Substitutions in an antibody against Streptomyces EACC1

The target is effector-associated constant component EACC1 from an unclassified Streptomyces, possibly a single domain of it: MSSHTYAIRVGGDSGGEDLRRLAQWLRDDEYVGEAGALSFEAGPPVEGAMGAAFDLIQFCVDSGFQTANLILAVSLWRGTRSVPPEVTIERDGVRIEVRGADPDTVARLAARLENG

The starting antibody Fv, numbered sequentially along each chain, is: VH: EVQLQESGPSLVKPSQTLSLTCSVTGDDIMLLILSWIRKFPGNKLEYMGYIPDDGNTIYHPSLKSRISITRDTSKNQHYLQLSSVTTEDTATYYCANFLGKYWGEGTLVTVSA VL: DIVLTQSPATLSVTPGDSVSLSCRASQSIGLNLHWYQQKSHESPRLLIKYRSRLASGIPSRFSGSGSGTDFTLSINSVETEDFGMYFCQQAGSLVMTFGGGTKLEIK

A model of the two together, with the target as the first chain:
């Protein structure tokens, strides 16, 4: 049996608001949302915030999942905003920063995560 | 199940402000990215603008001086205001999510003296 | 503004025909093109997102292709429920636009 765990972080995301929005976007994505389990990892409490402050999304999938689908889904979410959030994805100690949604860029980033 | 429903007047006089509400059920509006789209007579669609989940609204430039898209998360509602309307603003108005998976039924607004 | 030009404006076909609808963008939009169907008295229905990703519940006789500036919606063996308007919509910039539409009608 094999599985992979991705850690997804949003830069500048005080209290995890953008993490929650990104998680909902990923759950609604047909290629990501049904492929694995999304969970939050809590960080230090933020004074005055309602509920836990989250540091990252954990995404756990079987080895048949195509990394490019995750990268594309995140890139498309970033593209909804006039100031795109900084998002990093980490797997097996390899970290990439999500960029545009063009196929060559997505494929290169996917290969980097998969070769770690 | 997410449902969207437009509401507002069906008749507006020229020079007035058109105000429409989109009511959302079945999900939290703060997690959705919602759009306003209108269909003119003659089957032409116009993407008027959308509000991303961070709330920083993007408008079509041709409407930017007359349009306002806002939301009230406590009421789970989105709003469209279009000022200084003319007969050329007669259309069926839709609210939809950004990816077009969910659409309201649309509401016909006629601008006539 | 990114202008989308759809052709033909009207396409008359017999059920069972295979057809292709064209959408051309005034500048490159990568894969950021969506296709919608709208039948009389209905709201638009998403068919294809991001050039070629079939939306949930849409029959496999629908497919999308192209990239950059030239895009095609293909319907393999048109069925009677497929008649209506078809629109492309670009998301290659923050300012979203629609094409002028193609009417698919029975011959």
């Amino acid at each position: 049996m094999s599985s992979h765990t991705y850690a997804i972080r949003v830069g500048g995301d005080s209290g995890g608001e953008d993490l929650r929005r990104l998680a909902q976007w990923l759950r609604d994505d047909e290629y990501v949302g049904e492929a694995g389990a999304l969970s939050f990892e809590a960080g230090p409490p933020v004074e005055g915030a309602m509920g836990a402050a989250f540091d990252l999304i954990q995404f756990c999938v079987d080895s048949g999942f195509q990394t490019a689908n995750l990268i594309l889904a995140v890139s498309l979410w970033r593209g909804t905003r006039s100031v795109p959030p900084e998002v990093t994805i980490e797997r097996d100690g390899v970290r990439i920063e999500v960029r545009g949604a063009d196929p060559d860029t997505v494929a290169r980033l996917a290969a980097r995560l998969e070769n770690g | 199940e997410v449902q969207l429903q437009e509401s507002g007047p069906s008749l507006v006089k020229p020079s007035q402000t058109l105000s429409l509400t989109c009511s959302v059920t079945g999900d939290d509006i703060m997690l959705l990215i919602l759009s306003w789209i209108r269909k003119f007579p003659g089957n032409k669609l116009e993407y008027m603008g959308y509000i991303p989940d961070d709330g920083n609204t993007i408008y079509h430039p041709s409407l930017k001086s007359r349009i306002s898209i806002t939301r009230d998360t406590s009421k789970n509602q989105h709003y469209l205001q279009l000022s200084s309307v003319t007969t050329e603003d007669t259309a069926t108005y839709y609210c939809a999510n950004f990816l077009g998976k969910y659409w309201g039924e649309g509401t016909l607004v006629t601008v006539s003296a | 503004d990114i202008v989308l030009t759809q052709s033909p404006a009207t396409l008359s076909v017999t059920p069972g025909d295979s057809v292709s609808l064209s959408c051309r963008a005034s500048q490159s939009i990568g894969l950021n093109l969506h296709w919608y169907q709208q039948k009389s008295h209905e709201s638009p229905r998403l068919l294809i997102k991001y050039r070629s990703r079939l939306a949930s519940g849409i029959p496999s006789r629908f497919s999308g292709s192209g990239s950059g500036t030239d895009f095609t919606l293909s319907i393999n063996s048109v069925e009677t429920e497929d008649f209506g308007m078809y629109f492309c919509q670009q998301a290659g910039s923050l300012v979203m636009t629609f094409g002028g539409g193609t009417k698919l009608e029975i011959k």

All structures and outcomes here come from computational prediction, and none has been measured.

What do heavy-chain Phe98Ser and light-chain Lys49Thr do to the starting design?

Result: The pair is computed to be strongly unfavorable. Phe98, in CDR-H3, lies against the target's Trp25 and Thr80, while framework Lys49 only grazes its Glu30. The candidate has no reliable placement, so its contacts are unknown. Trading an aromatic ring for a small polar group plausibly leaves a hydrophobic surface uncovered.

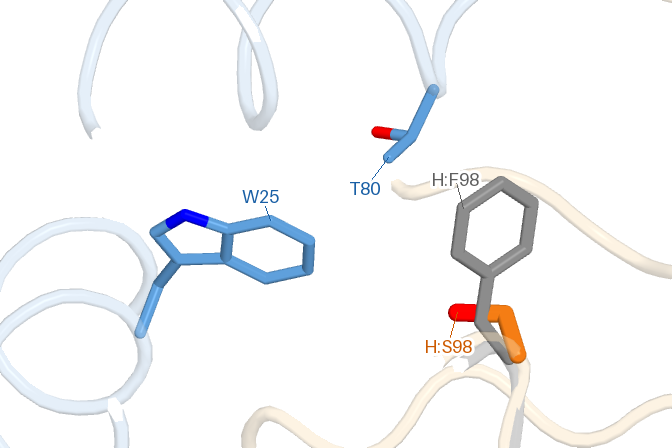
Heavy-chain Phe98Ser is overlaid on the earlier pose near target Trp25 and Thr80, with the old side chain gray, the new one orange and the target blue. Dashes in these pictures mark polar contacts in a single prediction; a bond that most other predictions lack is treated as absent in the text.

How does heavy-chain Tyr50Ser/Leu99Met fare?

Result: It comes out far behind in the prediction. Tyr50, in CDR-H2, rests on the target's Thr80 and hydrogen-bonds to its backbone, and Leu99, in CDR-H3, touches target Trp25. No dependable complex emerges. Methionine stays hydrophobic, but serine is probably too short to do either of tyrosine's jobs.

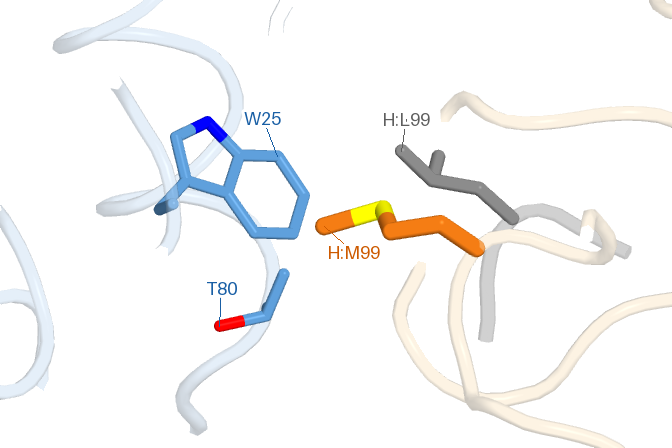
Heavy-chain Leu99Met is overlaid on the earlier pose beside target Trp25 and Thr80.

What happens with heavy-chain Asp54Glu and light-chain Ser56Arg?

Result: The modelled interface deteriorates sharply. Asp54, in CDR-H2, forms a salt bridge with the target's Arg81, and Ser56, in CDR-L2, makes a backbone hydrogen bond to its Glu30. Glutamate keeps the charge and arginine could suit an acidic neighbor, yet the docking becomes uncertain. The added length of either may be the obstacle.

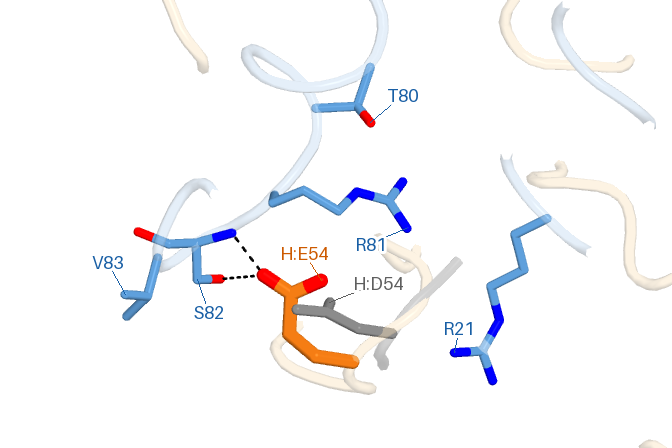
Heavy-chain Asp54Glu is shown with target Arg21, Thr80, Arg81 and Ser82.

What about heavy-chain Asp54Asn with light-chain Arg53Tyr?

Result: This candidate falls well behind in the prediction and has no trustworthy pose. Asparagine resembles Asp54 in shape but lacks the charge for a salt bridge to target Arg81. Tyrosine replaces a CDR-L2 arginine that touches the target's Tyr31 and hydrogen-bonds to its Asn69. Either could be responsible, and the starting design remains the running best.

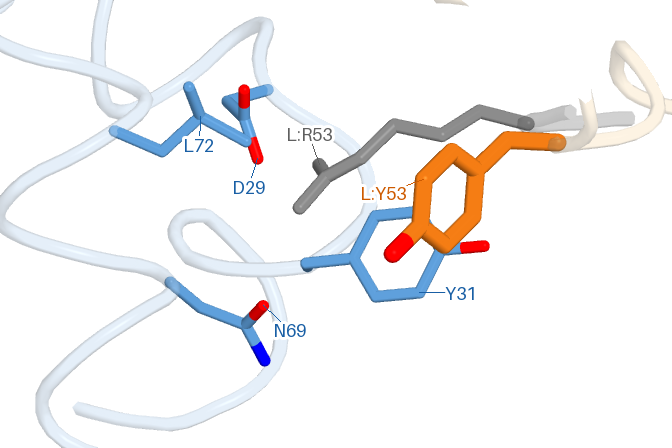
Light-chain Arg53Tyr is overlaid on the earlier pose among target Asp29, Tyr31, Asn69 and Leu72.

How does light-chain Leu31Val/Tyr50Ile compare?

Result: The modelled interface improves. Val31, in CDR-L1, keeps leucine's contact with target Pro103. In CDR-L2, Ile50 reaches the target's Leu72 as well as the Leu76 that tyrosine touched, suggesting that a branched aliphatic group suits these helical leucines. Heavy-chain Asp27 and Lys101 also gain hydrogen bonds, to target Gln24 and the backbone of target Asp28. The substitutions share the credit, and both enter the running best.

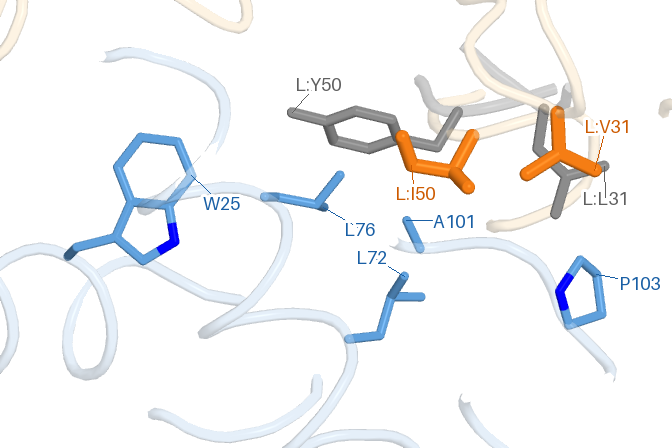
Light-chain Leu31Val/Tyr50Ile is shown with target Leu72, Leu76, Ala101 and Pro103.

What is the effect of heavy-chain Ile33Leu/Phe98Val?

Result: The prediction puts it far behind the running best. Ile33, in CDR-H1, and Phe98 both contact the target's Trp25 and Thr80. Leu33 keeps only Thr80, and Val98 scarcely reaches even that. Heavy-chain Asp53 also gives up its bonds to target Trp77 and Arg81, forming a salt bridge with Arg21 instead. Shape appears to matter here, since both replacements are still hydrophobic.

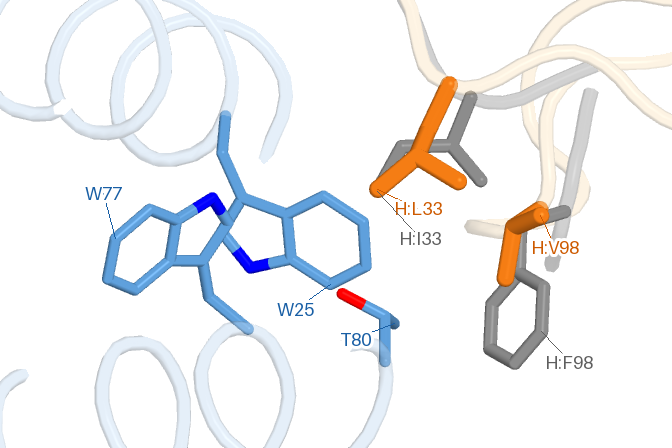
Heavy-chain Ile33Leu/Phe98Val is shown with target Trp25, Trp77 and Thr80.

Where do heavy-chain Tyr50His and light-chain Val31Leu leave the design?

Result: They are computed to be unfavorable. Histidine preserves the hydrogen bond to the backbone of target Thr80 but loses tyrosine's packing, and heavy-chain Phe98 slips off target Trp25. The restored Leu31 retains target Pro103 and adds contact with Leu72 and a backbone hydrogen bond to Ala101. Lost packing on the heavy-chain side may outweigh those gains.

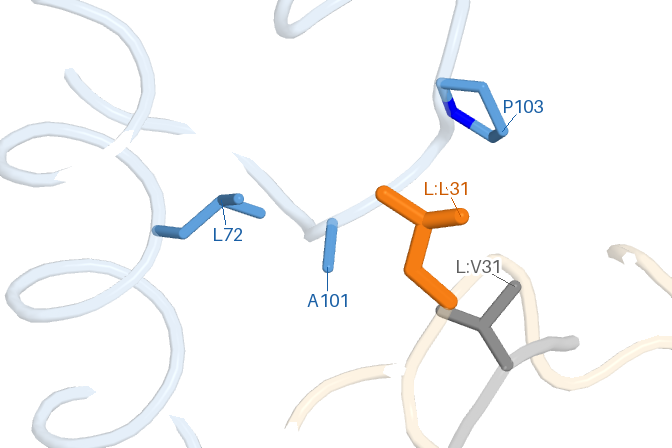
Light-chain Val31Leu is shown with target Leu72, Ala101 and Pro103.

How does the model respond to heavy-chain Tyr50Trp/Lys101Tyr?

Result: The modelled interface deteriorates badly, leaving no credible pose. Tryptophan is aromatic, but its bulk and differently placed donor may fit target Thr80 poorly. In CDR-H3, Lys101 hydrogen-bonds to the backbone of target Asp28, and tyrosine removes its positive charge from an acidic neighborhood.

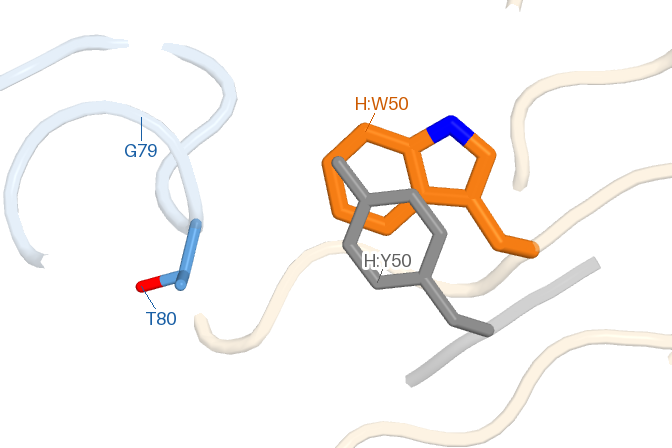
Heavy-chain Tyr50Trp is shown beside target Gly79 and Thr80.

What comes of heavy-chain Ile58Val with light-chain Arg53Tyr?

Result: The candidate comes out ahead in the prediction, with a shifted pose. Ile58, in CDR-H2, only brushes target Thr80, and valine has no consistent contact. Light-chain position 53 leaves the target's Tyr31 and Asn69, keeps Leu72, and now lies against Pro103 and hydrogen-bonds to the Ala101 backbone. A ring with a hydroxyl seems suited to that mix of nonpolar surface and exposed backbone.

Elsewhere, heavy-chain Met30 and Leu99 gain target Gln24 and Leu76 respectively, while heavy-chain Leu31 leaves target Arg20 and Arg21. Arg53Tyr fared differently alongside Asp54Asn, so its partner or background evidently matters. Neither substitution is isolated, and both join the running best.

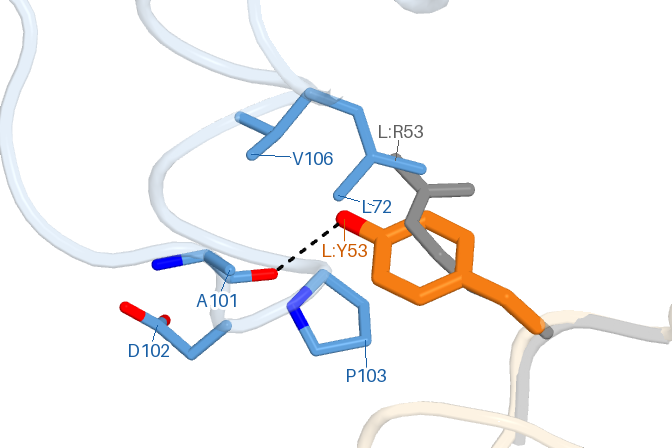
Light-chain Arg53Tyr, with the old binder overlaid on the new pose, is shown near target Leu72, Ala101, Asp102, Pro103 and Val106.

What do heavy-chain Tyr50Asp and light-chain Ile50Glu bring?

Result: They are computed to be highly unfavorable, and the antibody finds no convincing placement. Tyr50 covers target Thr80, and Ile50 now sits against target Leu76 and Ala101. Both sites receive a carboxylate, which is probably costly to bury without a positive partner.

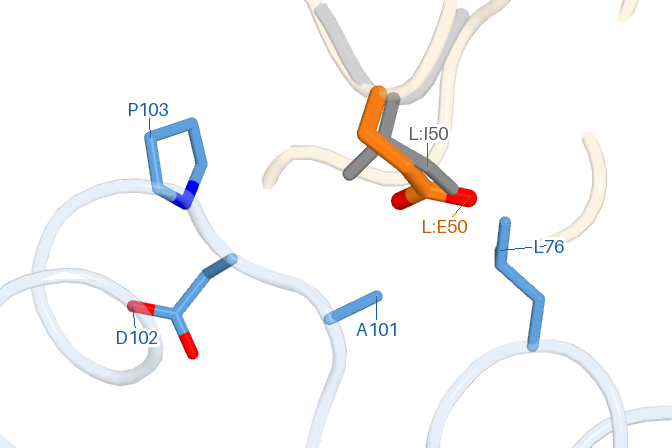
Light-chain Ile50Glu is overlaid on the earlier pose near target Leu76, Ala101, Asp102 and Pro103.

How do heavy-chain Asp54Trp and light-chain Arg51Ile perform?

Result: In the prediction they trail by a wide margin, with the pose unresolved. Arg51, in CDR-L2, makes only glancing contact with target Pro103. The likelier cause is tryptophan, which cannot replace Asp54's salt bridge to target Arg81.

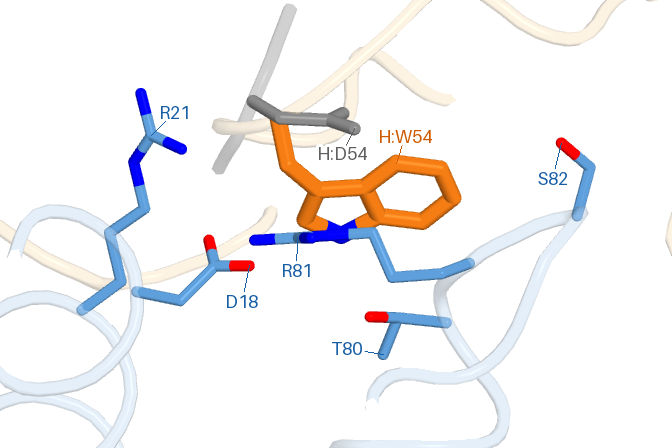
Heavy-chain Asp54Trp is overlaid on the earlier pose near target Asp18, Arg21, Thr80, Arg81 and Ser82.

What does heavy-chain Tyr50Leu/Asp53Glu do?

Result: The modelled interface deteriorates greatly, and no reliable contacts can be read. Asp53, in CDR-H2, touches target Arg21 and bonds to it through the backbone, hydrogen-bonds to Trp77, and forms a salt bridge with Arg81. Glutamate may overshoot this arrangement, while leucine has no side-chain donor to replace Tyr50's bond to target Thr80.

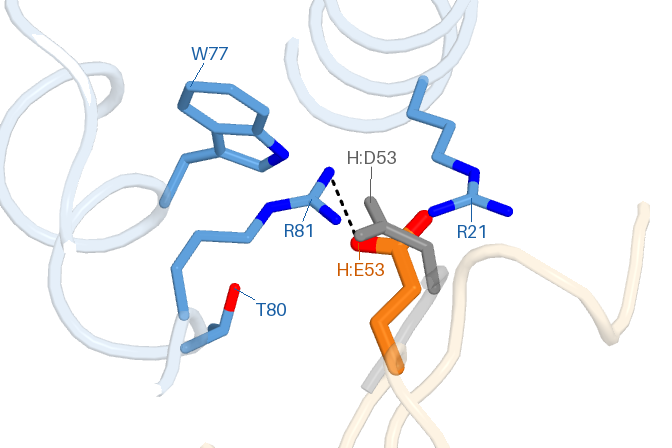
Heavy-chain Asp53Glu is shown with target Arg21, Trp77, Thr80 and Arg81.

What follows from heavy-chain Asp53Leu with light-chain Val31Ser?

Result: The combination is computed to be very unfavorable. Ser31 keeps valine's contact with target Asp102. Leu53 lies against the target's Thr80 and Arg81 and makes a backbone hydrogen bond with Thr80, but aspartate's polar network is gone. Heavy-chain Tyr50 loses its hold on Thr80, and heavy-chain Asp28 approaches the like-charged target Asp28. Nonpolar contact seems a poor exchange for that network.

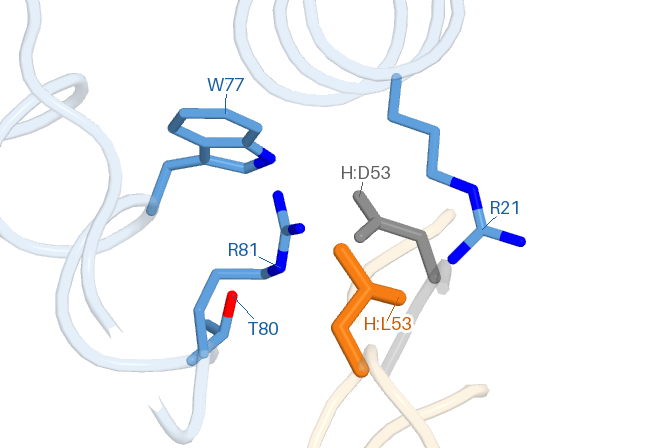
Heavy-chain Asp53Leu is shown with target Arg21, Trp77, Thr80 and Arg81.

Does heavy-chain Met30Ser/Asp53Gly change the prediction?

Result: It comes out far behind. Met30, in CDR-H1, rests on target Gln24, whereas serine just skims target Arg21. Gly53 exchanges aspartate's contacts for a backbone hydrogen bond with target Thr80. Heavy-chain Tyr50 again leaves Thr80, and heavy-chain Ile33 leaves target Trp25, suggesting that Asp53 helps hold its neighbors in register.

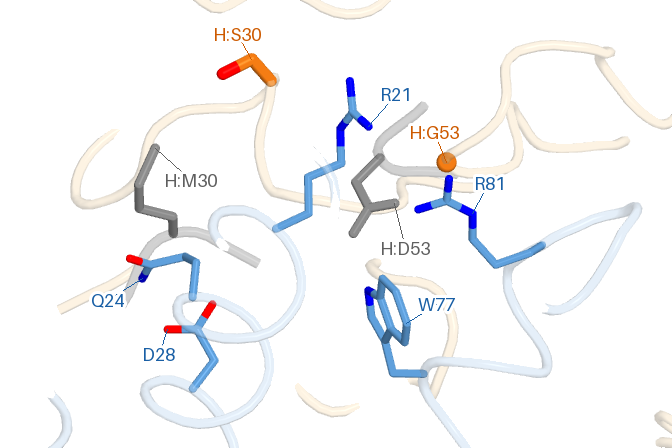
Heavy-chain Met30Ser/Asp53Gly is shown with target Arg21, Gln24, Asp28, Trp77 and Arg81.

How does heavy-chain Tyr50Gln fare with light-chain Tyr53Val?

Result: The modelled interface suffers a large deterioration. Gln50 makes no lasting contact where tyrosine held target Thr80. Val53 retains target Leu72 but loses Pro103 and the bond to the Ala101 backbone. Heavy-chain Asp53 also loses its bond to target Trp77. Each tyrosine apparently supplies a combination of packing and hydrogen bonding that its replacement does not.

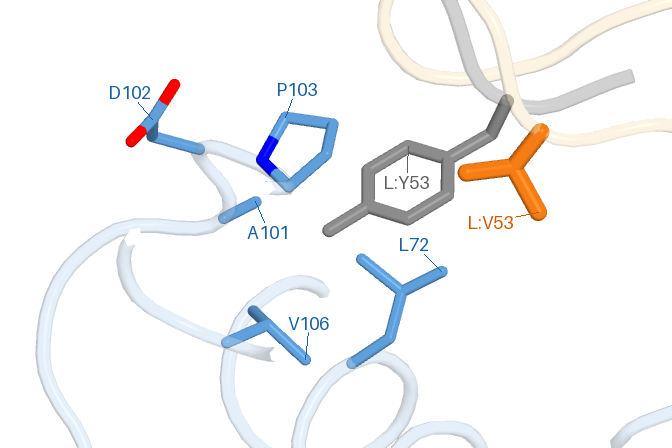
Light-chain Tyr53Val is shown with target Leu72, Ala101, Asp102, Pro103 and Val106.

What about heavy-chain Leu31Lys with light-chain Leu94Met?

Result: The prediction is strongly unfavorable and yields no settled pose. Leu31, in CDR-H1, now touches target Asp28 and bonds to it through the backbone, while Leu94, in CDR-L3, meets target Ser82. Lysine could complement the aspartate and methionine is a mild change, so the known contacts do not explain this outcome.

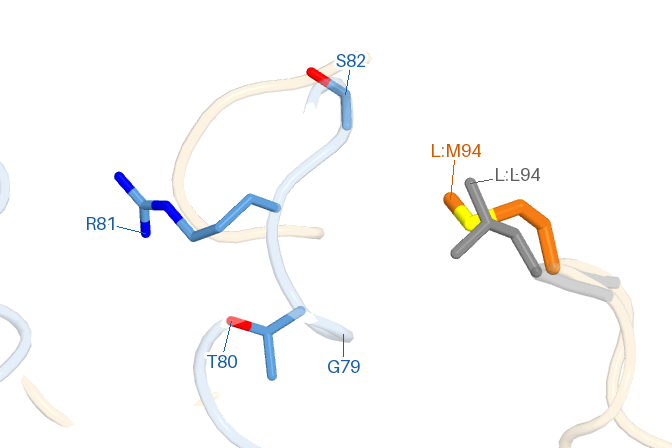
Light-chain Leu94Met is shown with target Gly79, Thr80, Arg81 and Ser82.

What is the outcome of heavy-chain Asp53Gln and light-chain Val31Pro?

Result: They land far behind in the prediction, without a dependable complex. Glutamine can hydrogen-bond, but it is longer than aspartate and offers no charge to target Arg81. Proline may also distort CDR-L1 where Val31 meets target Asp102.

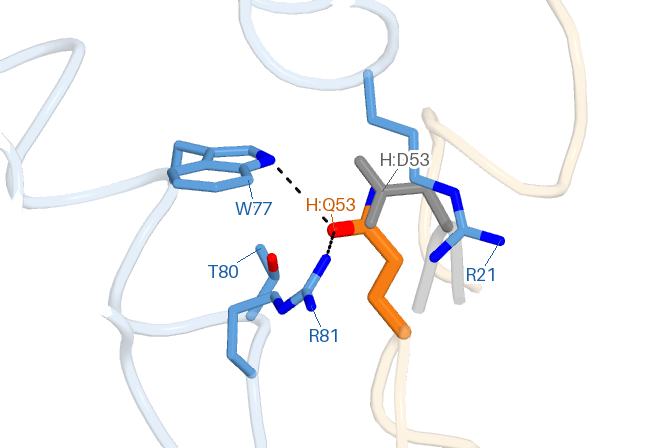
Heavy-chain Asp53Gln is shown with target Arg21, Trp77, Thr80 and Arg81.

How does heavy-chain Asp53Trp combine with light-chain Tyr53Val?

Result: The modelled interface deteriorates severely, and the placement is uncertain. Tryptophan puts a large neutral ring where a small acid fits among the target's Arg21, Trp77 and Arg81. Valine lacks the hydroxyl that Tyr53 can offer the backbone of target Ala101. Both probably contribute.

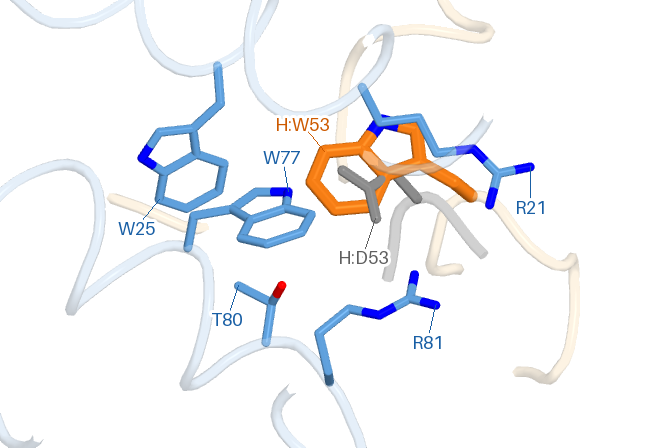
Heavy-chain Asp53Trp is shown with target Arg21, Trp25, Trp77, Thr80 and Arg81.

The best design overall carries heavy-chain Ile58Val and light-chain Leu31Val/Tyr50Ile/Arg53Tyr. It comes out ahead of the start, with a confidently predicted interface: VH: EVQLQESGPSLVKPSQTLSLTCSVTGDDIMLLILSWIRKFPGNKLEYMGYIPDDGNTVYHPSLKSRISITRDTSKNQHYLQLSSVTTEDTATYYCANFLGKYWGEGTLVTVSA VL: DIVLTQSPATLSVTPGDSVSLSCRASQSIGVNLHWYQQKSHESPRLLIKIRSYLASGIPSRFSGSGSGTDFTLSINSVETEDFGMYFCQQAGSLVMTFGGGTKLEIK

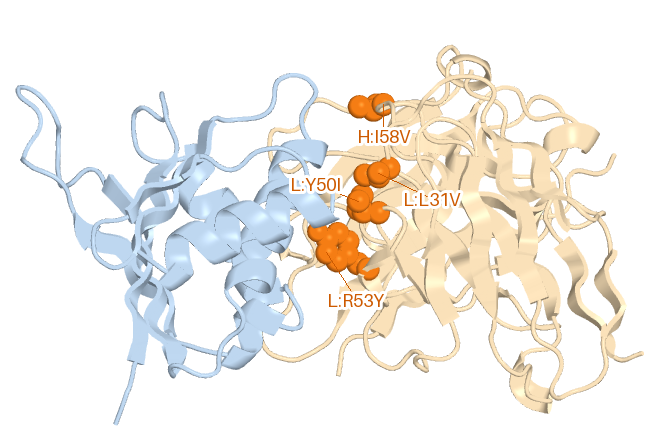
The final complex is shown with the target pale blue, the binder pale orange and the side chains that differ from the start as orange spheres.

Because substitutions came in pairs, the preferences at individual positions are inferences. On the heavy chain, the predictions favor short acidic side chains at 53 and 54 facing the target's Arg81, with Asp53 also engaging Arg21 and Trp77. They favor Tyr50, which both covers target Thr80 and bonds to its backbone, and the hydrophobic Ile33, Phe98 and Leu99 around target Trp25, Thr80 and Leu76.

On the light chain, the predictions favor compact branched residues at 31 and 50 and tyrosine at 53, against the target's Leu72, Leu76 and the stretch from Ala101 to Pro103. They argue against lengthening or neutralizing the two heavy-chain aspartates, replacing heavy-chain Tyr50, shrinking heavy-chain Phe98 or light-chain Tyr53, and placing acids against the target's nonpolar surfaces.